Scientist: The target is a phosphoribosyltransferase domain-containing protein from Alphaproteobacteria, possibly just one domain of it.

Target sequence: MINIRTVGDMAATIARNLHRIDRSAFDVVVGLPRSGMLPASIIATHLQMPLADPAGYAAGIVHGRSGAPVARGDRVLLVDDSCNKGRAFARAVQLLPRGTKVIRLAIFGPYQVDPATVCDIWFEQVGGPRVFAWNWTKHIRLPRWGFDFDGVLCRDNLKVENDDGPRYLDFLANAEPLFLPTRAIGHIVTGRLERYRPQTEAWLRRHGVQYESLTMMPYATKAERMAAGNRGGWKAEQARRLGVEMFIESSAKQGAAIAREAGIPVFCTDTQEAIRCLA

Starting minibinder: MFSNFSDNPENYEKFLTSYAKELKKIAKKKGKDDDDDDEEIVKLYMKELKRLEKKSKKELKENDDKKAKKFLKKLLKLLKALIKLIKTKFPEIL

Backbone model:
């Protein structure tokens, strides 16, 4: 089972554990770029502490309120969003000046090693496979997932564009990309009708999306699709048939149906929330 | 509705090329600049490549179109080469 954490989950985990940070023990919060800056910024603002990245800290560049420069001190709370084998922390520590006192904090700690060997504090241990939703477009498991098209790979169509005619054809050809994966993906499952496969494949080719399968709805017309209903249920059926372990969906309503009927986690791009519908 | 590899040859050549590029990059940096995820990526990609090899063999057996068969044989050759690369460079994962 995929264990997903969202930005909302991260914020909640930080809030529940904020008391475990001894404000008197350090001078500055230093986040590991890029994604470690997310929790570092949350913590620094909650605690009203200065913020830096490792290279900036080493150069004496530390940001106070409204970005004002402040003295860096020599006691660092070093923050990353997740930790596995500790290599990111080890590399960051090597950038810090000699004599720097370091407390290593991972929001989501490792599960494959004793956390105490690679960090000093961890707020929540998350079992594998892990998905941190802020980084989903580069995830190593993308080939095993299902993906909606509209609202995920490209922007959603406007209501006026969904005319089953010239405006819709223009949308299919020219829709701006939204979240483009940086690795090959598995299975696109879209409410787009099969008759629009040439336009849909052309869009994927133009934007460099490599995929194993493209499953489109088999109805001849928009009216037939609307009369059939249950788009979420149809996507759930395809997700089961394709054996996907997770689904990226734009619609929370369809996402809830997929989670319930396929028994898999769903990340909803419209809400940036995960759905973990258990029987 | 199920996509066959031979229905979109350009996509599937690029699809496997993306696997090859990533595996070769990991192999090049092995033992020098390892990433925490490298072992897991290689394990996952080995499993995916074996599944894709099986799928391609089935499609080749069931497809009677001459052009599609030629493409599928090319695809299988690449899949086998990538599986061999993993076995050679990452024997500890097998």

Where is the site?

Colleague: It spans target loops around Lys85, Ile140, Ala184 and Glu212, and helices bearing Arg87, Arg91 and Arg144. The binder approaches with two helices and the loop between them. All structures and binding outcomes here are predictions, with no affinity measurements behind them.

Scientist: In the first trial, is the binder's p.Leu44Tyr with p.Lys55Gln expected to enhance or reduce affinity?

Colleague: Expected to reduce it greatly. In helix 2, Leu44 lies against target Ile140 and Arg141, while Lys55 grazes target Glu212. The variant has no reliable docking position, so contacts cannot tell us why.

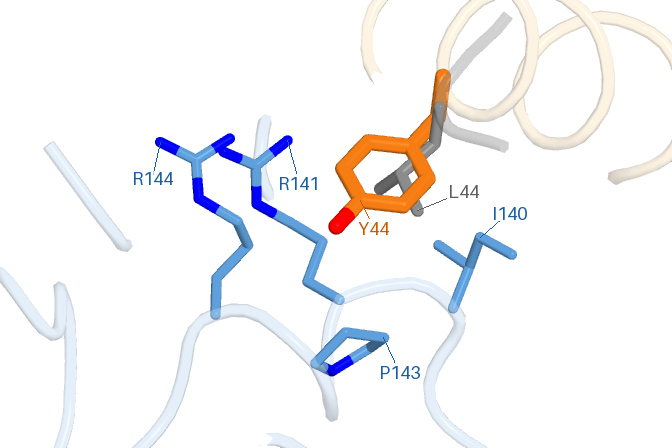
p.Leu44Tyr near target Ile140, Arg141, Pro143 and Arg144, with the old side chain gray, the new orange and target residues blue. The close-ups each come from a single predicted structure, whose polar contacts are dashed; some don't hold up in repeat predictions, and the text doesn't count them.

Scientist: Does p.Glu10Leu with p.Leu52His make a weaker or stronger partner?

Colleague: Apparently neither, in the prediction, so the baseline stays. Position 10 in helix 1 loses target Arg205, while His52 in helix 2 rests on target Glu212 as leucine does. Contacts from binder Phe2 and Ser3 also disappear, suggesting they contribute little.

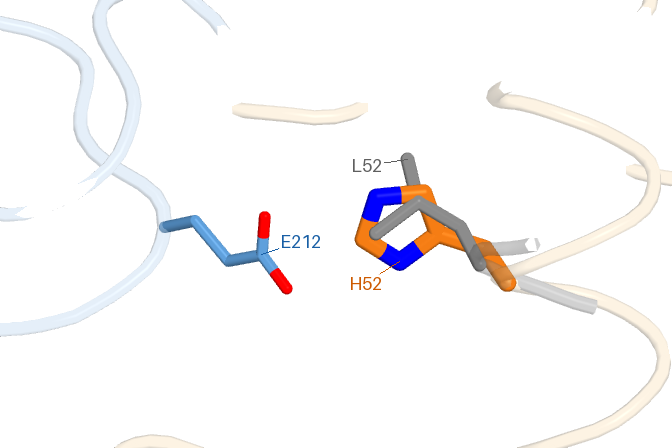
p.Leu52His beside target Glu212.

Scientist: Is p.Asp34Met likely to harm binding?

Colleague: No, it is predicted to help, and becomes the baseline. Asp34, in the connecting loop, only brushes target Arg87 and Arg91. Met34 hydrogen-bonds to Arg91 through its backbone, so the gain may come from how the loop sits.

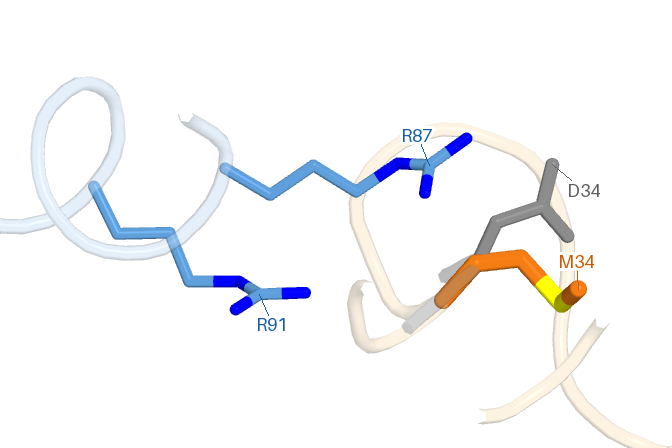
p.Asp34Met near target Arg87 and Arg91.

Scientist: Should p.Asp35Asn with p.Glu40Gln raise or lower affinity?

Colleague: Expected to lower it. Both replacements remove a negative charge. The loop's Asp35 gives up its salt bridge to target Arg91, while position 40 in helix 2 still touches target Ile140. The lost bridge is a plausible cause, though not isolated.

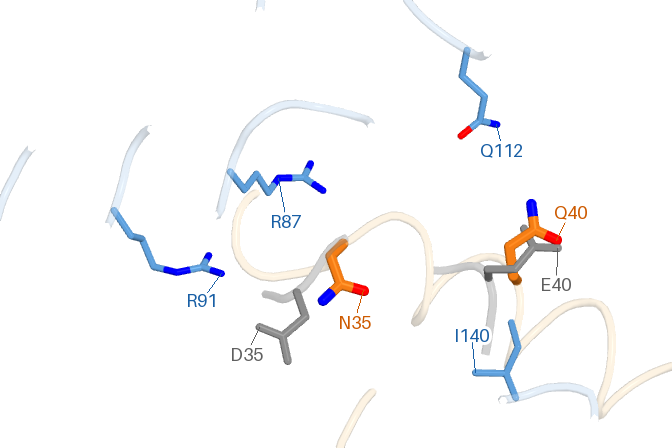
p.Asp35Asn and p.Glu40Gln with target Arg87, Arg91, Gln112 and Ile140.

Scientist: Is the variant with p.Tyr19His, p.Glu22Asp and p.Glu48Lys a weaker or stronger partner?

Colleague: Weaker, the prediction suggests. In helix 1, His19 loosens contact with target Ala184, and Asp22 keeps the salt bridge to target Arg183 but loses the packing. In helix 2, position 48 trades a bridge with target Arg144 for one with Glu212. Any of these could contribute.

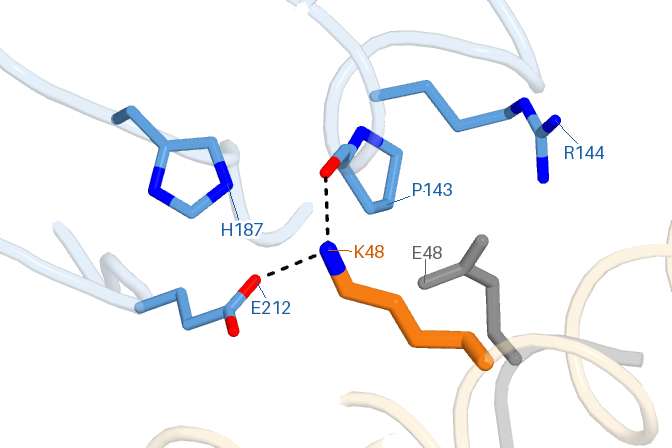
p.Glu48Lys among target Pro143, Arg144, His187 and Glu212.

Scientist: Is p.Asn11Tyr with p.Tyr19Glu likely to be harmful?

Colleague: Yes, likely very harmful. Asn11 in helix 1 hydrogen-bonds to the backbone of target Tyr211. Tyrosine lies along target Val209 to Tyr211 without that bond, Glu19 leaves target Ala184, and the binder shifts. The extra bulk seems a poor exchange for those contacts.

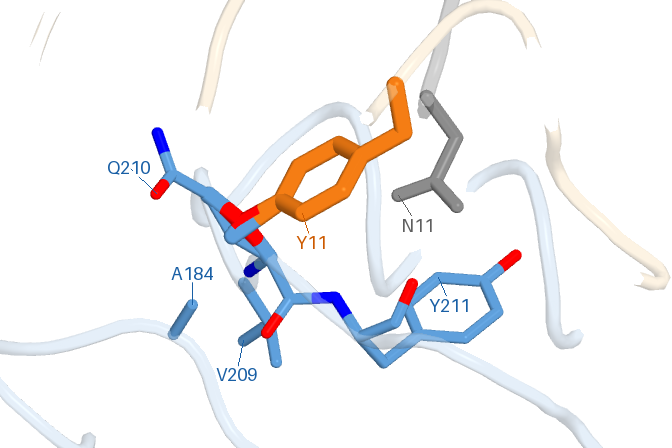
p.Asn11Tyr near target Ala184, Val209, Gln210 and Tyr211.

Scientist: Is p.Glu40Phe expected to be affinity-enhancing or affinity-reducing?

Colleague: Expected to be reducing. The ring keeps target Ile140 and reaches Gln112, but binder Asp36 loses its hydrogen bond to the backbone of target Gly86. That bond also goes in the Gln40 variant, so the acid may help position the neighbouring loop.

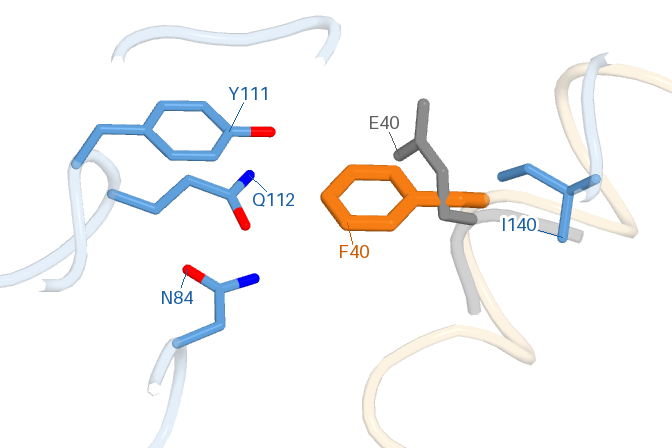
p.Glu40Phe with target Asn84, Tyr111, Gln112 and Ile140.

Scientist: Do p.Phe2Tyr, p.Phe5Leu and p.Asp33Ile together make a weaker or stronger partner?

Colleague: A weaker one, as modelled. These loop positions have at most glancing contact before or after, so local contacts explain little. Elsewhere, binder Asn8 loses its hydrogen bond to target Tyr211, and Phe15 loses target Gln210.

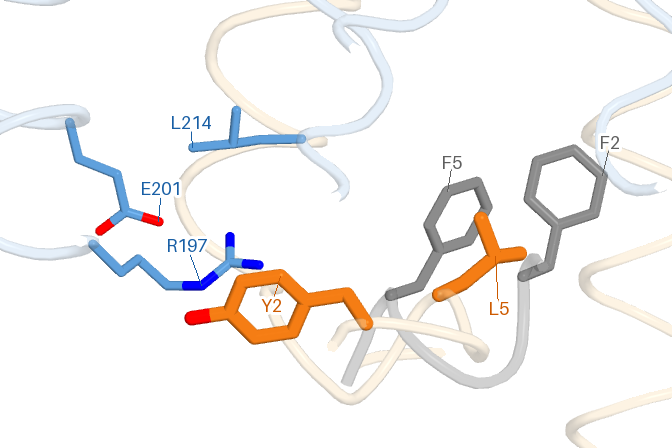
p.Phe2Tyr and p.Phe5Leu near target Arg197, Glu201 and Leu214, with the old binder laid onto the new pose.

Scientist: Is p.Met34Asp with p.Leu44Phe likely to hurt binding?

Colleague: Yes, it is predicted to hurt. Asp34 undoes the earlier favorable replacement, although the backbone bond to target Arg91 survives, so that bond cannot fully explain methionine's advantage. Phe44 adds target Pro143 and Arg144, but binder Tyr19 and Glu22 lose their packing. The ring may wedge helix 1 away.

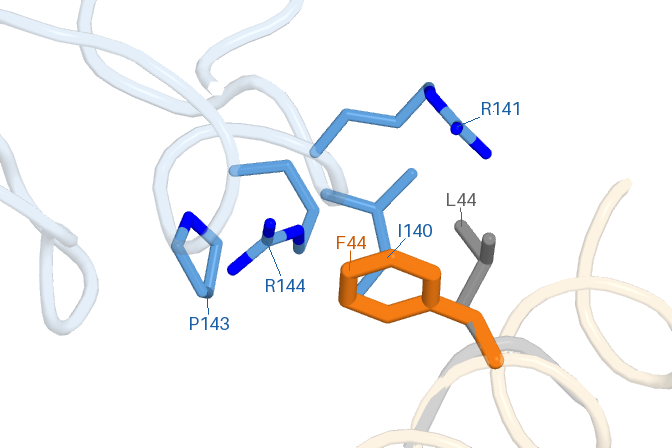
p.Leu44Phe against target Ile140, Arg141, Pro143 and Arg144.

Scientist: Is p.Tyr19Trp with p.Glu48Asp expected to enhance or reduce affinity?

Colleague: Expected to reduce it. The larger Trp19 meets target Pro143 instead of Ala184. The shorter Asp48 still bridges to target Arg144 but no longer lies along it. Size may matter even when chemical character is conserved.

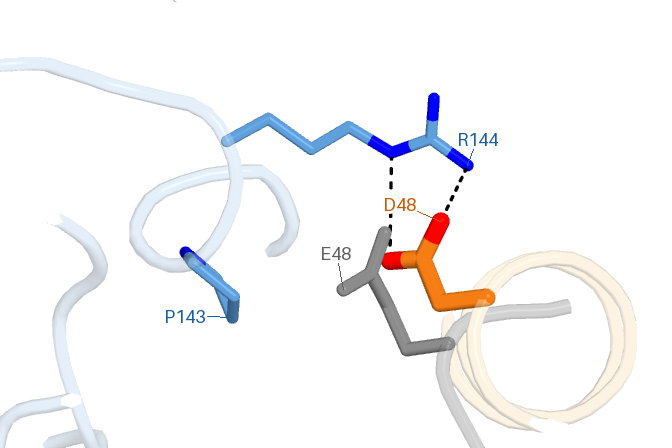
p.Glu48Asp beside target Pro143 and Arg144.

Scientist: Is the variant with p.Glu40Val and p.Glu48Tyr a weaker or stronger partner?

Colleague: Far weaker, by prediction. The baseline's contacts here are with target Ile140 and Arg144, respectively, but the variant cannot be placed with confidence. Removing two acids facing an arginine-rich surface is a possible cause.

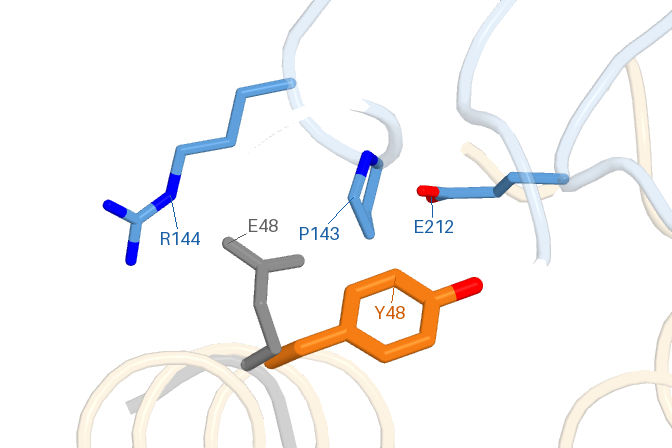
p.Glu48Tyr near target Pro143, Arg144 and Glu212, with the variant laid onto the earlier design's pose.

Scientist: Is p.Phe2Tyr alone likely to be harmful?

Colleague: No, likely neutral, and it is not kept. Phe2, at the binder's tip, has no lasting contact, and tyrosine only skims the target around Leu214. The earlier loss with this replacement therefore probably involves p.Phe5Leu or p.Asp33Ile.

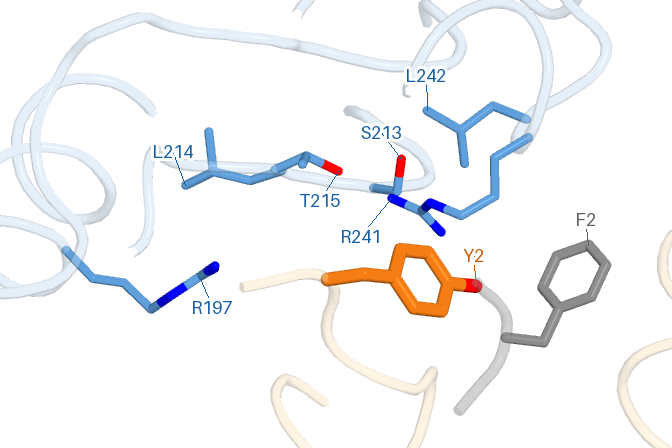
p.Phe2Tyr near target Arg197, Ser213, Leu214, Thr215, Arg241 and Leu242, with the old binder laid onto the new pose.

Scientist: Should p.Leu44Ala raise or lower affinity?

Colleague: Expected to lower it sharply. Leucine covers target Ile140 and Arg141, whereas alanine scarcely reaches the surface, and helix 1 loses contacts with target Gln210. Since both aromatic variants also fare poorly, albeit alongside other replacements, a medium-sized hydrophobic side chain seems to fit best.

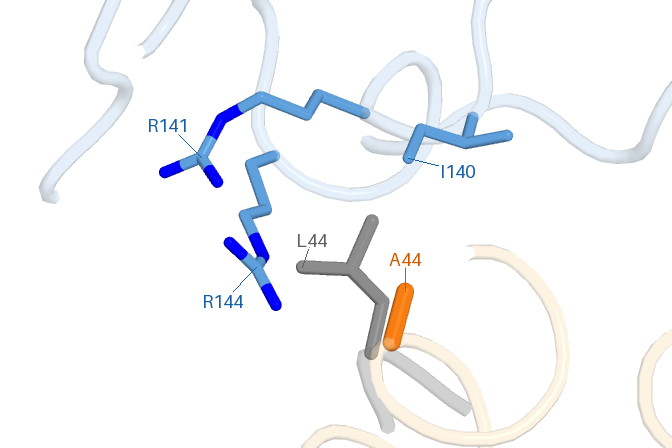
p.Leu44Ala facing target Ile140, Arg141 and Arg144.

Scientist: Does p.Asp35Tyr make a weaker or stronger partner?

Colleague: Weaker, it appears from the model. Tyrosine rests on target Arg91 but cannot replace aspartate's salt bridge. Together with the Asn35 variant, this suggests the charge matters.

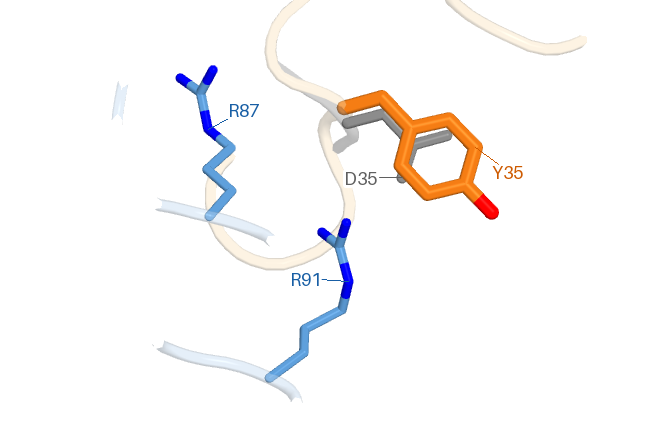
p.Asp35Tyr beside target Arg87 and Arg91.

Scientist: Is p.Phe15Tyr with p.Ile41Leu likely to harm binding?

Colleague: No, likely beneficial, and both join the baseline. Tyr15 in helix 1 keeps phenylalanine's contacts with target Ala184 and Gln210 to Glu212, and adds a hydrogen bond to the backbone of Ile185. Leu41 in helix 2 stays on target Ile140. The new hydroxyl may help, but this trial cannot apportion credit.

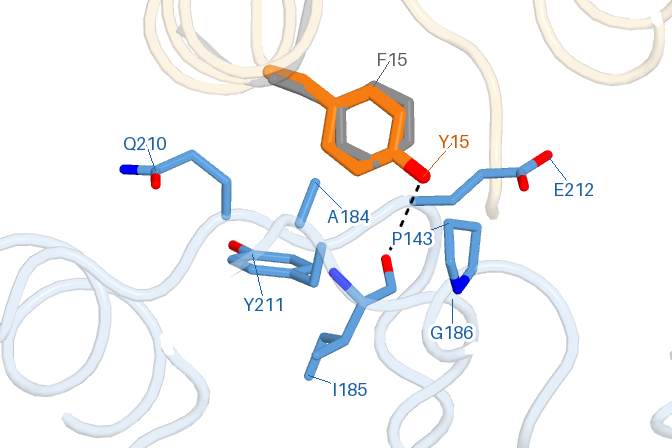
p.Phe15Tyr among target Pro143, Ala184, Ile185, Gly186, Gln210, Tyr211 and Glu212.

Scientist: Are p.Glu10Arg, p.Asp33His and p.Tyr45His together expected to enhance or reduce affinity?

Colleague: Expected to reduce it greatly. All three lose faint contacts: Glu10 with target Arg205, Asp33 with Arg91, and helix 2's Tyr45 with Ile140, Pro143 and Arg183. Binder Tyr15 also loses its hydrogen bond, and Tyr19 leaves target Ala184. Added positive charge or disturbed helix packing could be responsible.

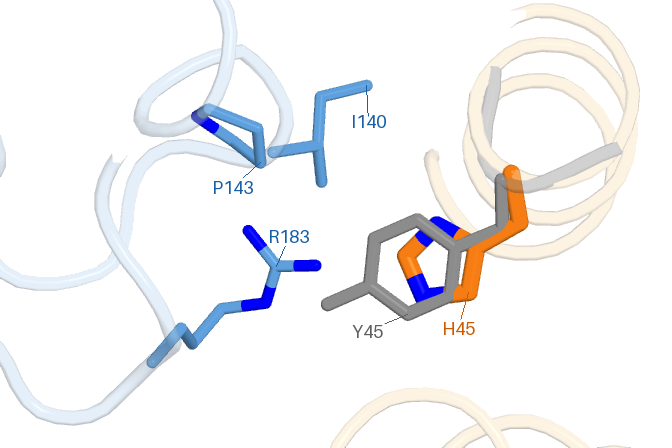
p.Tyr45His near target Ile140, Pro143 and Arg183.

Scientist: Do p.Tyr19Phe, p.Ala20Gly and p.Lys47Glu make a weaker or stronger partner?

Colleague: Stronger, in the prediction, and all three are kept. Phe19 stays on target Ala184, while neighbouring position 20 makes no lasting contact either way. In helix 2, Glu47 turns a like-charge encounter with target Arg144 into a salt bridge, a plausible but unisolated source of the gain. Binder Tyr15's hydrogen bond disappears, so it seems dispensable.

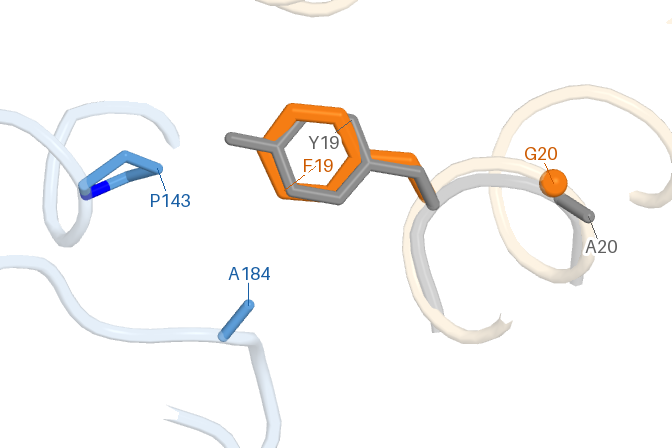
p.Tyr19Phe and p.Ala20Gly near target Pro143 and Ala184.

Scientist: Which design is best overall?

Colleague: This one, carrying p.Phe15Tyr, p.Tyr19Phe, p.Ala20Gly, p.Asp34Met, p.Ile41Leu and p.Lys47Glu. It is predicted to bind far better than the start, with a confidently modelled interface.

Final sequence: MFSNFSDNPENYEKYLTSFGKELKKIAKKKGKDMDDDDEELVKLYMEELKRLEKKSKKELKENDDKKAKKFLKKLLKLLKALIKLIKTKFPEIL

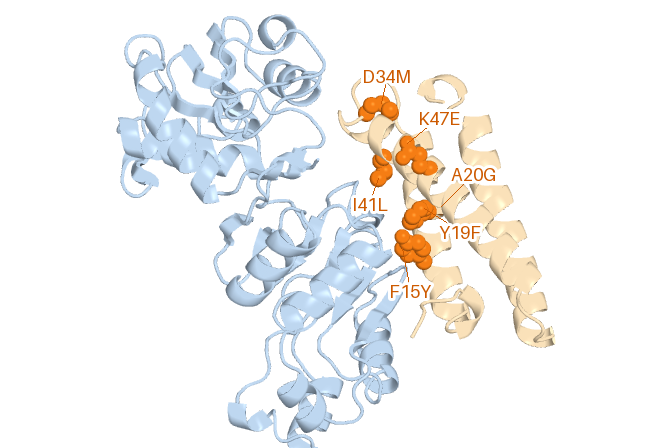
The final complex, with the target pale blue, the binder pale orange and side chains that differ from the start as orange spheres.

Scientist: What does this target want from a binder?

Colleague: The predictions favor acids facing its basic residues: binder Asp35 at Arg91, Asp36 at Arg87, Glu39 at Lys85, Glu22 at Arg183, and Glu47 and Glu48 at Arg144. Binder Arg51 and Lys55 answer the target's acidic Glu212.

They also favor well-sized packing groups: leucines at binder positions 41 and 44 along target Ile140 to Arg144, and single aromatic rings at 15 and 19 over target Ala184. Binder Asn11 and Tyr12 hydrogen-bond to the target backbone at Tyr211 and Glu212, and methionine is preferred to aspartate at 34.

They discourage shrinking Leu44, removing the charge from Asp35 and putting a ring at 40. Less certainly, because those replacements come in combinations, they discourage aromatics at 44, replacing Glu48, and histidine, glutamate or tryptophan at 19.